The surface this antibody Fv covers is made mostly of loops. It offers a patch of exposed aromatic and other nonpolar side chains, several glutamates, and a group of arginines. It belongs to a discoidin domain-containing protein from a Magnetococcales bacterium, and the sequence shown may be a single domain of that protein.

Target: MLPHRYWRIHITQSTFGATMQVCLYEVEMRGTIGGPDQCDGGVASASHRNDRAYRLFDNNPSEYWINGGPSEDSWFQYDFGAGHDVIVAEIKMLPRGWEESPEDFVLQWSDDGTHFTTVASWSGINDWIGGLEKLFVVPDPPPPPTPPPTTPPWQFRCSGGRVLWRGNPLPNGR

Starting binder: VH: EVQLVESGGGLVQPGGSLRLSCAASGFTISDSPMHWVRQAPGKGLEWVGWIFGRFDRTDYADSVKGRFTISADTSKNTAYLQMNSLRAEDTAVYYCARHRGGSNSLGYWGQGTLVTVSS VL: DIQMTQSPSSLSASVGDRVTITCRASQDIDTELAWYQQKPGKAPKLLIYSATILESGVPSRFSGSGSGTDFTLTISSLQPEDFATYYCQQTKFSGRTFGQGTKVEIK

Predicted starting complex, target first:
Amino acid sequence: MLPHRYWRIHITQSTFGATMQVCLYEVEMRGTIGGPDQCDGGVASASHRNDRAYRLFDNNPSEYWINGGPSEDSWFQYDFGAGHDVIVAEIKMLPRGWEESPEDFVLQWSDDGTHFTTVASWSGINDWIGGLEKLFVVPDPPPPPTPPPTTPPWQFRCSGGRVLWRGNPLPNGR
Amino acid sequence: EVQLVESGGGLVQPGGSLRLSCAASGFTISDSPMHWVRQAPGKGLEWVGWIFGRFDRTDYADSVKGRFTISADTSKNTAYLQMNSLRAEDTAVYYCARHRGGSNSLGYWGQGTLVTVSS
Amino acid sequence: DIQMTQSPSSLSASVGDRVTITCRASQDIDTELAWYQQKPGKAPKLLIYSATILESGVPSRFSGSGSGTDFTLTISSLQPEDFATYYCQQTKFSGRTFGQGTKVEIK
């Protein structure tokens, strides 16, 4: 696991459906499994109801965030601040009820606040009980693939030869 | 594209029963909460109850609990309101409605069907 | 069940007037409130959801405000087609309670 500045949950479906809203009382982002919440001193934001995003991270279980929009386009995040990158190993979510709780969602990170990378996903989460938290352990990412050795161009076979596909999926190798 | 069409309204005597239907198109009925709302002549809107077929969950207004039952048949894409032990105060236009995407507010409504409970 | 108190029960106004309708919840509903317009012989039409968000196709002269227990629907410049009854509805609790309605009449 590597530390990052921004951590986002992006929701693709709630228990009421992808076109229905999503609601939570609290979210914690922990640096170790069973460890303390790290969401302190940073800035909460969200795709919807951004003025209420702080409720997710303030450890006040009496107030909820409800996005007021479709869950399929909903996200919330925490900016830990420049120079305050953290590792996220476990997520806690405190639901309002069985209704409108996250069913399908991903954990993402960013270092610039605009380009996000998904590191974990959960789906089919539909056994929520209001007031009963759920914990989601973030799996360790596999190490990045080692780049293949650079082969000088004059060693490539053209036409009738074979050039090995780069070890990385063609993120843009069109 | 989303359409709701109620049917089954009519004249019924006190103590009688009637079943209303809400035929849905443009979505799968069990995948969205479905509501019944009624309006007595010259009066305001009154929520009756709802069903979310995916989890087989229902709830009802106190005024109809124990007398009315909401169900759904996914194979016919239709919700039902079974009304038993009908009273004069149940006289109303009955609407079915579905959640707007992105909120629990009611974005889609049928045209309504009139139920008259009279001797 | 939660009570929704709507005020006034009716009002008369001229085309171009600013119209304000209020709705009070007996319990905190945060922003989980909807506003509907209903014309005679028609089903209700959703105007505003989540207290402040305008439904698609609703004219910008309609606006909603408030949170907690006190909410307002405003029509900034009343038009002839706005002659209708308006309802608020709480959308937080399962009871989905409506206000009693406000009839808006054009002078």
């Amino acid at each position: 696991m590597l530390p990052h500045r921004y951590w986002r949950i992006h929701i693709t479906q709630s228990t009421f459906g992808a076109t229905m809203q999503v609601c939570l009382y609290e979210v914690e982002m922990r640096g170790t499994i069973g460890g303390p919440d790290q969401c302190d001193g940073g800035v909460a934001s969200a795709s919807h109801r951004n003025d209420r995003a702080y409720r997710l991270f303030d450890n006040n279980p009496s107030e909820y965030w409800i996005n007021g929009g479709p869950s399929e386009d909903s996200w919330f995040q925490y900016d830990f601040g420049a120079g305050h990158d953290v590792i996220v190993a476990e997520i806690k979510m405190l639901p309002r009820g069985w209704e409108e709780s996250p069913e399908d969602f991903v954990l993402q990170w960013s270092d610039d606040g605009t380009h996000f990378t998904t590191v974990a996903s959960w789906s089919g989460i539909n056994d929520w009980i209001g007031g009963l938290e759920k914990l989601f352990v973030v799996p360790d990412p596999p190490p990045p693939p080692t780049p293949p050795p650079t082969t000088p161009p004059w060693q490539f076979r053209c036409s009738g030869g074979r050039v090995l596909w780069r070890g990385n999926p063609l993120p843009n190798g069109r | 594209e989303v359409q709701l069409v109620e049917s089954g309204g009519g004249l019924v005597q006190p103590g009688g029963s009637l079943r209303l239907s809400c035929a849905a198109s443009g979505f799968t009925i069990s995948d969205s909460p479905m509501h019944w709302v009624r309006q007595a002549p010259g009066k305001g809107l009154e929520w009756v109850g709802w069903i979310f077929g995916r989890f087989d969950r229902t709830d009802y207004a106190d005024s109809v609990k124990g007398r009315f039952t909401i169900s759904a048949d996914t194979s016919k894409n239709t919700a039902y309101l079974q009304m038993n032990s009908l009273r004069a105060e149940d006289t109303a236009v009955y609407y079915c409605a579905r959640h707007r995407g992105g909120s629990n507010s009611l974005g889609y409504w049928g045209q309504g069907t009139l139920v008259t409970v009279s001797s | 069940d939660i009570q929704m108190t709507q005020s006034p029960s009716s009002l008369s106004a001229s085309v171009g007037d600013r119209v304000t309708i209020t709705c009070r919840a007996s319990q905190d509903i945060d922003t989980e409130l909807a506003w509907y317009q209903q014309k005679p012989g028609k089903a209700p039409k959703l105007l505003i959801y989540s207290a402040t968000i305008l439904e698609s196709g609703v004219p910008s002269r309609f606006s909603g405000s408030g949170s907690g227990t006190d909410f307002t629907l405003t029509i900034s410049s009343l038009q002839p087609e706005d002659f209708a009854t308006y309802y608020c509805q709480q959308t937080k609790f399962s009871g989905r309670t409506f206000g009693q309605g406000t009839k808006v009449e054009i002078k």

All structures and binding outcomes here are computed, and none is measured. Binder residues are marked HC for the heavy chain or LC for the light chain, and numbering runs sequentially along each chain instead of following an antibody scheme.

In the starting model, the heavy chain gathers around target Phe16 and Trp98, with CDR-H3 pairing its backbone with target Thr19 and Gly69. The light chain meets target Tyr64 and the arginines. Each mutant is made from the best design so far, called the reference, and compared with it.

## HC G101D

After HC G101D, the binder is predicted to bind more tightly. HC Gly101, in CDR-H3, only grazes target Thr19 and Met20, whereas the aspartate rests against Thr19. No salt bridge appears, so the gain may come from the added packing, or from a loop that is less floppy without its glycine. The edit is carried forward in the new reference.

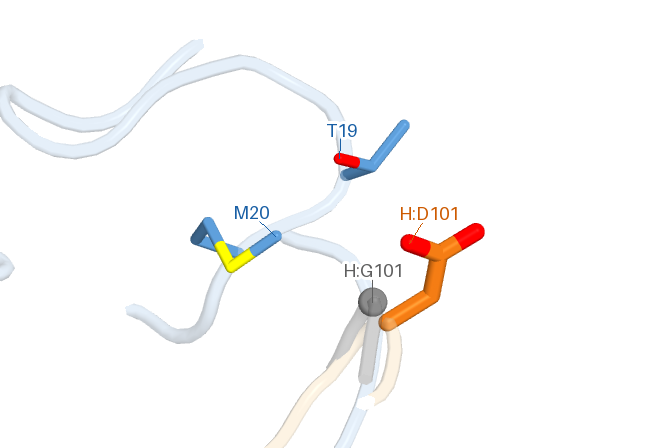
HC G101D beside target Thr19 and Met20, with the old side chain in gray, the new one in orange and target residues in blue. Only one of the repeated predictions is pictured each time, with dashes for its possible hydrogen bonds; the text counts only contacts that most of the models share.

## HC S103Y

Carrying HC S103Y, the modelled complex appears far less stable than the reference. HC Ser103 in CDR-H3 lightly brushes target Met20 and Gln21. The tyrosine lies against target Gly68, but the backbone hydrogen bond from HC Gly102 to target Gly69 disappears, as does the bond from LC Thr31 to target Arg49. A new hydrogen bond from HC Arg54 to the backbone of target Ser14 does not make up for this. The bulky ring probably pushes the loop out of its close fit, and serine stays.

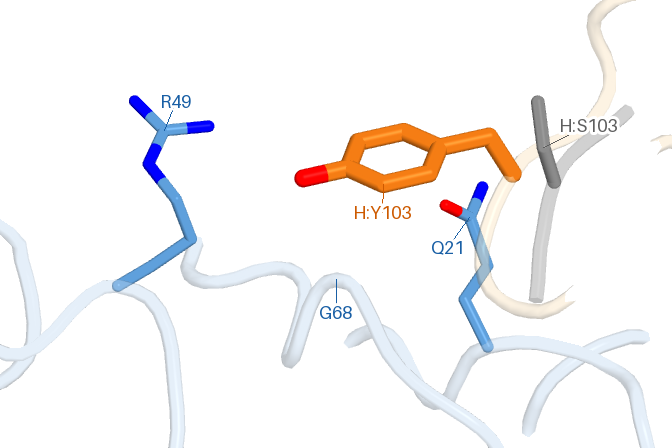
HC S103Y with target Gln21, Arg49 and Gly68.

## HC R54A

HC R54A is predicted to be highly unfavorable for binding. In the reference, HC Arg54 in CDR-H2 forms a salt bridge with target Glu103. The alanine mutant cannot be placed reliably on the target, so its contacts are unknown. Alanine has neither the charge nor the reach to keep that bridge, which suggests that the arginine is an anchor. The edit is dropped.

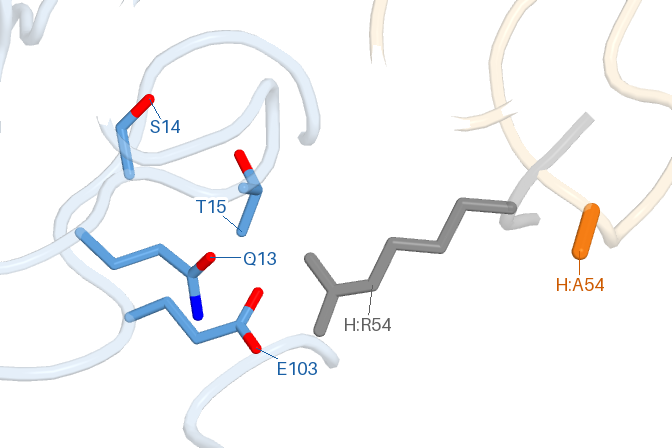
HC R54A, laid onto the reference pose, with target Gln13, Ser14, Thr15 and Glu103.

## HC N104K

In the HC N104K mutant, predicted binding is weaker than in the reference. HC Asn104 in CDR-H3 hydrogen-bonds to target Glu100. Lysine makes a salt bridge with that glutamate and touches target Phe16, but it also brings its positive charge close to target Arg96. That repulsion, perhaps with the cost of stripping water from a charged group, may outweigh the new pairing. Asparagine stays.

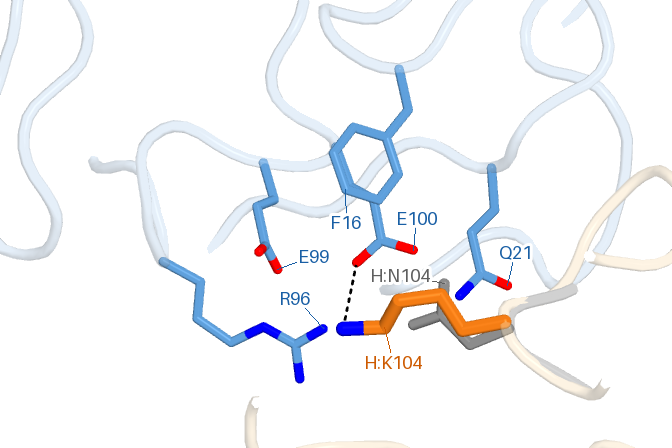
HC N104K among target Phe16, Gln21, Arg96, Glu99 and Glu100.

## HC N104E

As far as predicted binding goes, HC N104E is very detrimental. The glutamate fits against target Met20 and Gln21 and hydrogen-bonds to the latter. However, the asparagine's bond to target Glu100 gives way to two negative charges side by side, and LC Thr31 loses its bond to target Arg49. With both an acid and a base of the target nearby, this position seems to penalize either charge. The reference is unchanged.

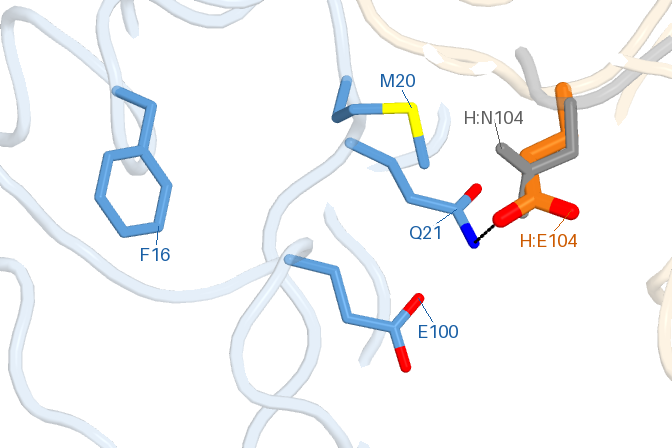
HC N104E with target Phe16, Met20, Gln21 and Glu100.

## HC N104W

After HC N104W, the binder is expected to bind about as before. Tryptophan is uncharged and, like asparagine, hydrogen-bonds to target Glu100, while adding contact with target Phe16 and Met20. Elsewhere HC Pro33 reaches target Met20, but HC Trp50 parts from target Trp98, HC Phe55 parts from target Thr15, and LC Lys92 comes near the like charge of target Arg96. Gains and losses plausibly cancel, and the edit is not kept.

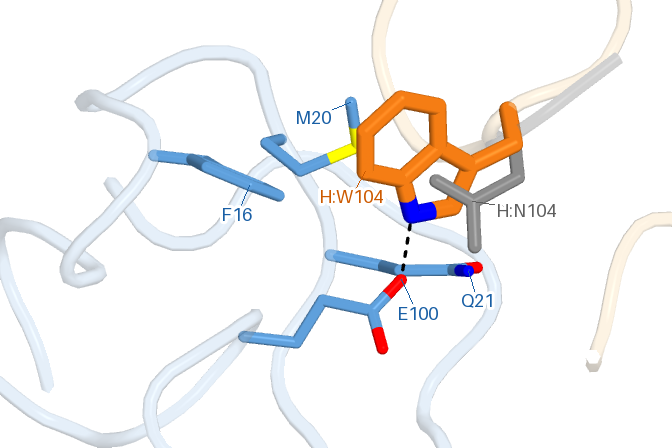
HC N104W with target Phe16, Met20, Gln21 and Glu100.

## HC F55H

With HC F55H, the computed complex appears more stable than the reference. HC Phe55 in CDR-H2 leans on target Thr15, Trp98 and Asn126. Histidine keeps the last two contacts and adds hydrogen bonds to target Glu103 and Asn126. A flat ring with polar nitrogens seems well suited to a spot where an aromatic surface meets polar groups.

The neighbors adjust too. HC Pro33, Phe52 and Arg54 gain contact with target Met20, Gly17 and Gln13, respectively, while HC Trp50 loses target Trp98. This mutant, which also carries HC G101D, becomes the reference.

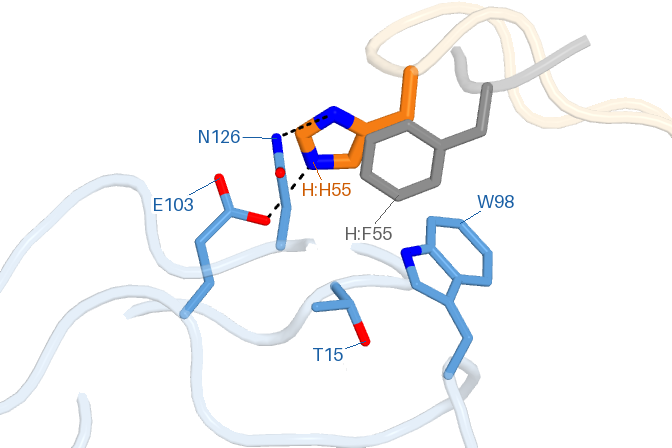
HC F55H with target Thr15, Trp98, Glu103 and Asn126.

## LC R96Y

LC R96Y has essentially no predicted effect on binding. LC Arg96 in CDR-L3 forms a salt bridge with target Glu99, whereas tyrosine only skims that residue and target Phe16. A backbone hydrogen bond appears between LC Lys92 and the target's own Arg96, and HC His99 loses a hydrogen bond to target Thr19. The salt bridge is apparently dispensable, or its loss is offset. The reference keeps its arginine.

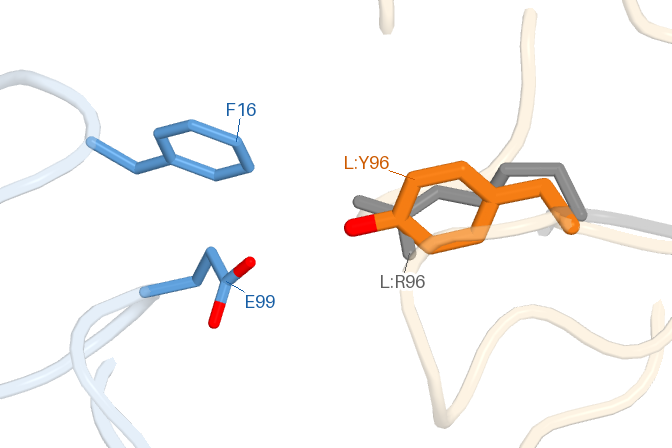
LC R96Y near target Phe16 and Glu99.

## HC S103N

In the HC S103N mutant, modelled binding is about as strong as in the reference. Asparagine turns the serine's faint contact with target Gln21 into a hydrogen bond. Polar groups give up bonds to water when they pair with each other, which may explain why the extra bond brings no clear gain. Serine is retained.

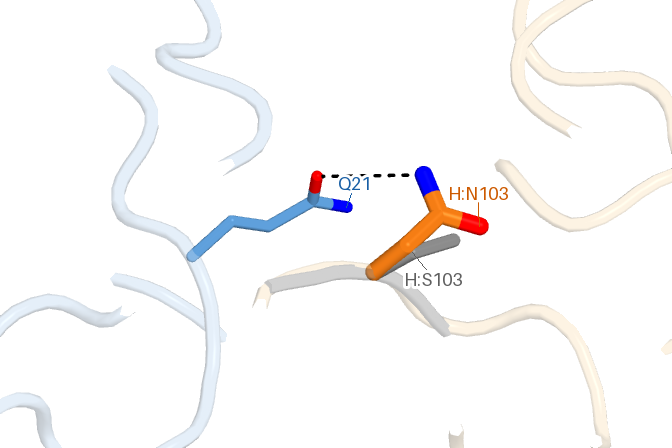
HC S103N beside target Gln21.

## HC H99Y

For binding the target, HC H99Y is predicted to be detrimental. In the current reference, HC His99 in CDR-H3 hydrogen-bonds to target Thr19 and nestles against it and Met20. Tyrosine contacts target Phe16 and Met20 but lets go of Thr19, as does the neighboring HC Arg98. HC Pro33 and Phe52 lose target Met20 and Gly17, respectively, and HC Asp59 ends up near the like charge of target Glu99. The longer ring probably unsettles the fit around this target loop, and the edit is dropped.

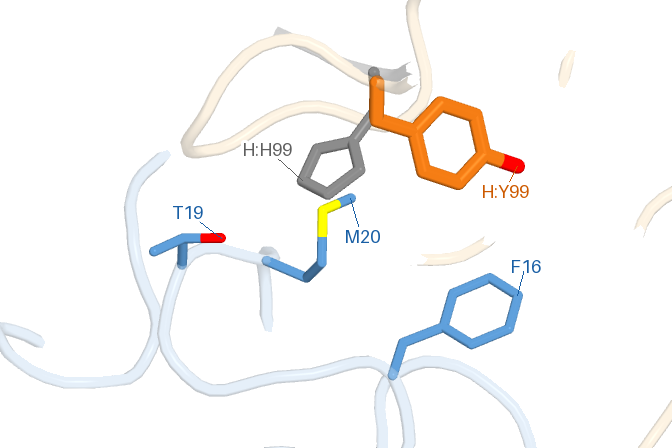
HC H99Y with target Phe16, Thr19 and Met20.

## LC T31D

After LC T31D, predicted binding stays about where it was. LC Thr31 in CDR-L1 has only glancing contact with target Arg49 and Arg52 in this reference. Aspartate forms salt bridges with both, and LC Ser50 gains a hydrogen bond to target Arg49. These contacts look favorable and do not explain the flat result, although charge pairs exposed to water often contribute little. The edit is not carried forward.

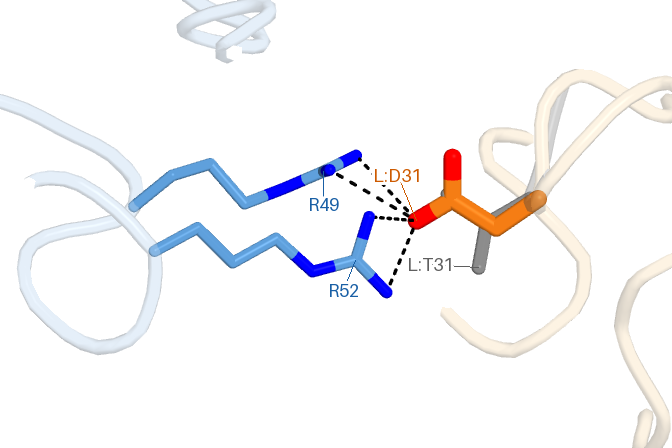
LC T31D with target Arg49 and Arg52.

## HC S103Q

Carrying HC S103Q, the modelled complex appears about as stable as the reference. Where serine just brushes target Met20 and Gln21, glutamine reaches the backbone of target Gly68 with a hydrogen bond. LC Lys92 also comes near the positive charge of target Arg96. This position seems to accommodate flexible polar side chains more readily than a tyrosine ring, without rewarding their hydrogen bonds. Serine stays.

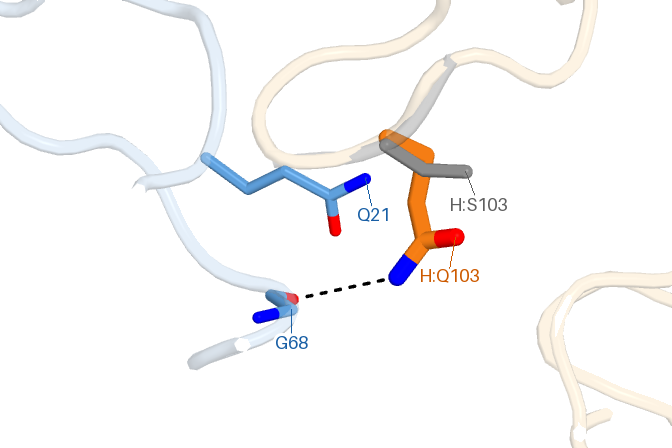
HC S103Q with target Gln21 and Gly68.

## HC F52M

HC F52M has no clear effect on computed binding. HC Phe52 in CDR-H2 covers target Phe16 and Gly17, while methionine covers Phe16 and Trp98. HC Trp50 regains target Trp98, but HC Arg98 loses its bond to target Thr19 and HC Asn104 loses contact with target Met20. Nonpolar cover for target Phe16 may matter more here than an aromatic ring as such. The reference keeps phenylalanine.

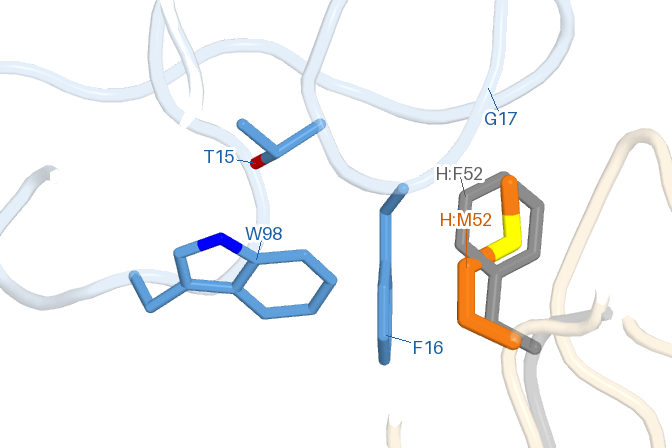
HC F52M with target Thr15, Phe16, Gly17 and Trp98.

## LC E32Y

In the LC E32Y mutant, predicted binding is far weaker than in the reference. LC Glu32 in CDR-L1 hydrogen-bonds to target Tyr64, sits against Tyr64 and Ile66, and forms a salt bridge with target Arg96, despite lying close to target Glu100. Tyrosine keeps the Ile66 contact and hydrogen-bonds to target Arg96 and Glu100, but gives up Tyr64 and the charge pair.

The losses spread: LC Asp30 no longer bridges to target Arg52 and Arg55, and HC Gly102 loses its backbone bond to target Gly69. The glutamate seems to help hold a wider network in place, and it stays.

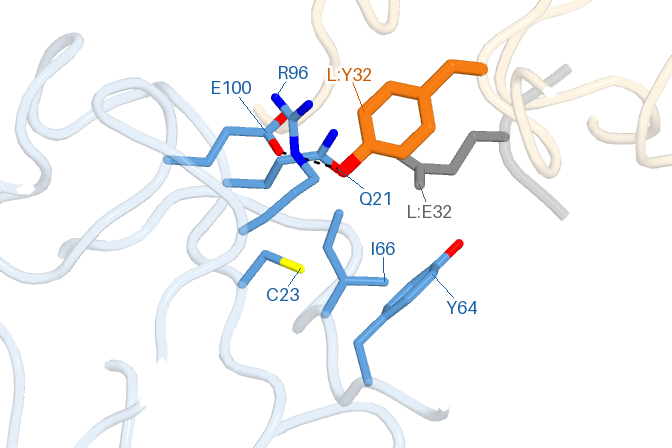
LC E32Y among target Gln21, Cys23, Tyr64, Ile66, Arg96 and Glu100.

## LC T31S

As far as predicted binding goes, LC T31S is neutral. Serine hydrogen-bonds to target Arg52, which threonine hardly reaches. Together with the aspartate mutant, this suggests that the position accepts various small polar residues and adds little through its contacts with the arginines. Threonine is retained.

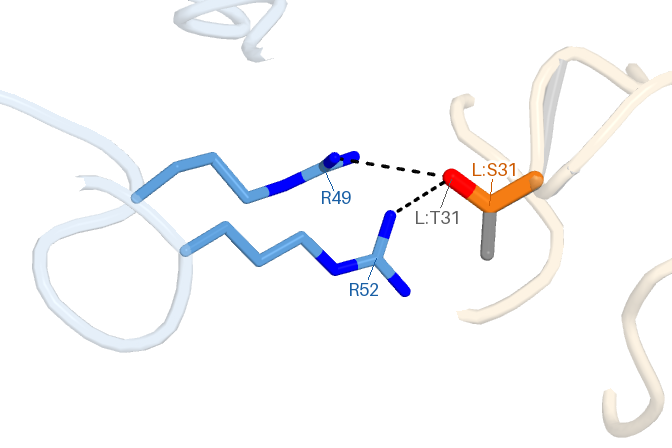
LC T31S with target Arg49 and Arg52.

## HC H99W

After HC H99W, the binder is predicted to bind much more loosely. Like tyrosine, tryptophan contacts target Phe16 and Met20 and loses the histidine's hydrogen bond to target Thr19. HC Pro33, Phe52 and Arg54 separate from target Met20, Gly17 and Gln13, respectively, and HC Asp59 again nears target Glu99. The larger of the two rings does more harm, which points to limited room at this position. Histidine stays.

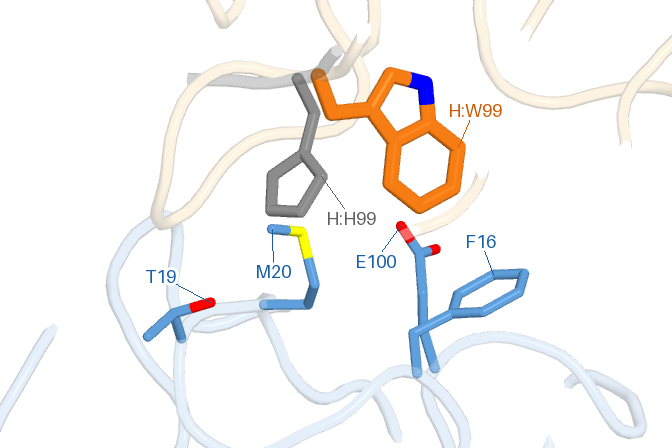
HC H99W with target Phe16, Thr19, Met20 and Glu100.

## HC R98S

With HC R98S, the computed complex appears less stable than the reference. HC Arg98, at the base of CDR-H3, hydrogen-bonds to target Thr19, while serine makes no lasting contact with the target. HC His99 also loses its bond to Thr19, and HC Asn104 slips off target Met20. The arginine may therefore support the loop's shape as well as touching the target. The edit is dropped.

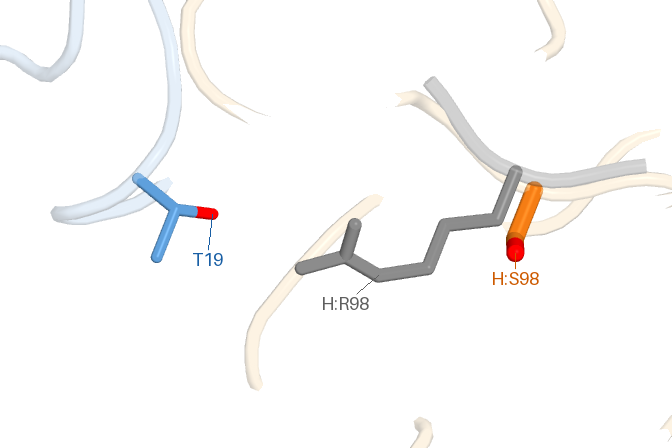
HC R98S near target Thr19.

## The resulting design

The best design overall is the mutant carrying HC G101D and HC F55H. It is predicted to bind far better than the starting binder, and its interface is modelled with confidence.

Final binder: VH: EVQLVESGGGLVQPGGSLRLSCAASGFTISDSPMHWVRQAPGKGLEWVGWIFGRHDRTDYADSVKGRFTISADTSKNTAYLQMNSLRAEDTAVYYCARHRDGSNSLGYWGQGTLVTVSS VL: DIQMTQSPSSLSASVGDRVTITCRASQDIDTELAWYQQKPGKAPKLLIYSATILESGVPSRFSGSGSGTDFTLTISSLQPEDFATYYCQQTKFSGRTFGQGTKVEIK

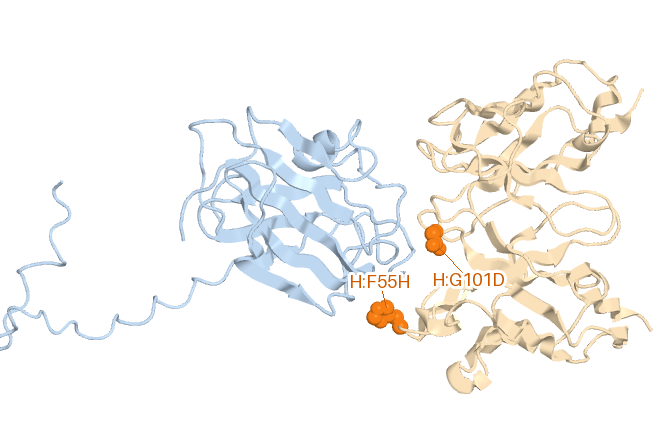
The whole final complex, with the target in pale blue, the binder in pale orange and the side chains from HC G101D and HC F55H as orange spheres.

In CDR-H2, the predictions favor a long positive side chain at HC 54 to pair with target Glu103, and a polar ring at HC 55 that can lie on target Trp98 while bonding to Glu103 and Asn126. Target Phe16 is covered by HC Pro33, Trp50 and a nonpolar residue at HC 52, where phenylalanine and methionine do about equally well.

In CDR-H3, they favor HC Arg98, His99 and Asp101 around target Thr19, with the backbone bonds of HC Gly102 intact and an uncharged hydrogen-bond donor at HC 104 facing target Glu100. On the light chain, they favor keeping LC Glu32 against target Tyr64 and Arg96, along with the salt bridges from LC Asp30, a position not itself edited. LC 31 and LC 96 tolerate the replacements tried, and HC 103 accepts serine, asparagine or glutamine.

The predictions argue against large rings at HC 99, HC 103 and LC 32, either charge at HC 104, and shortening the arginines at HC 54 and HC 98. On this surface, an added hydrogen bond or salt bridge often brings no predicted gain, so judge each edit by what it does to the surrounding contacts as well.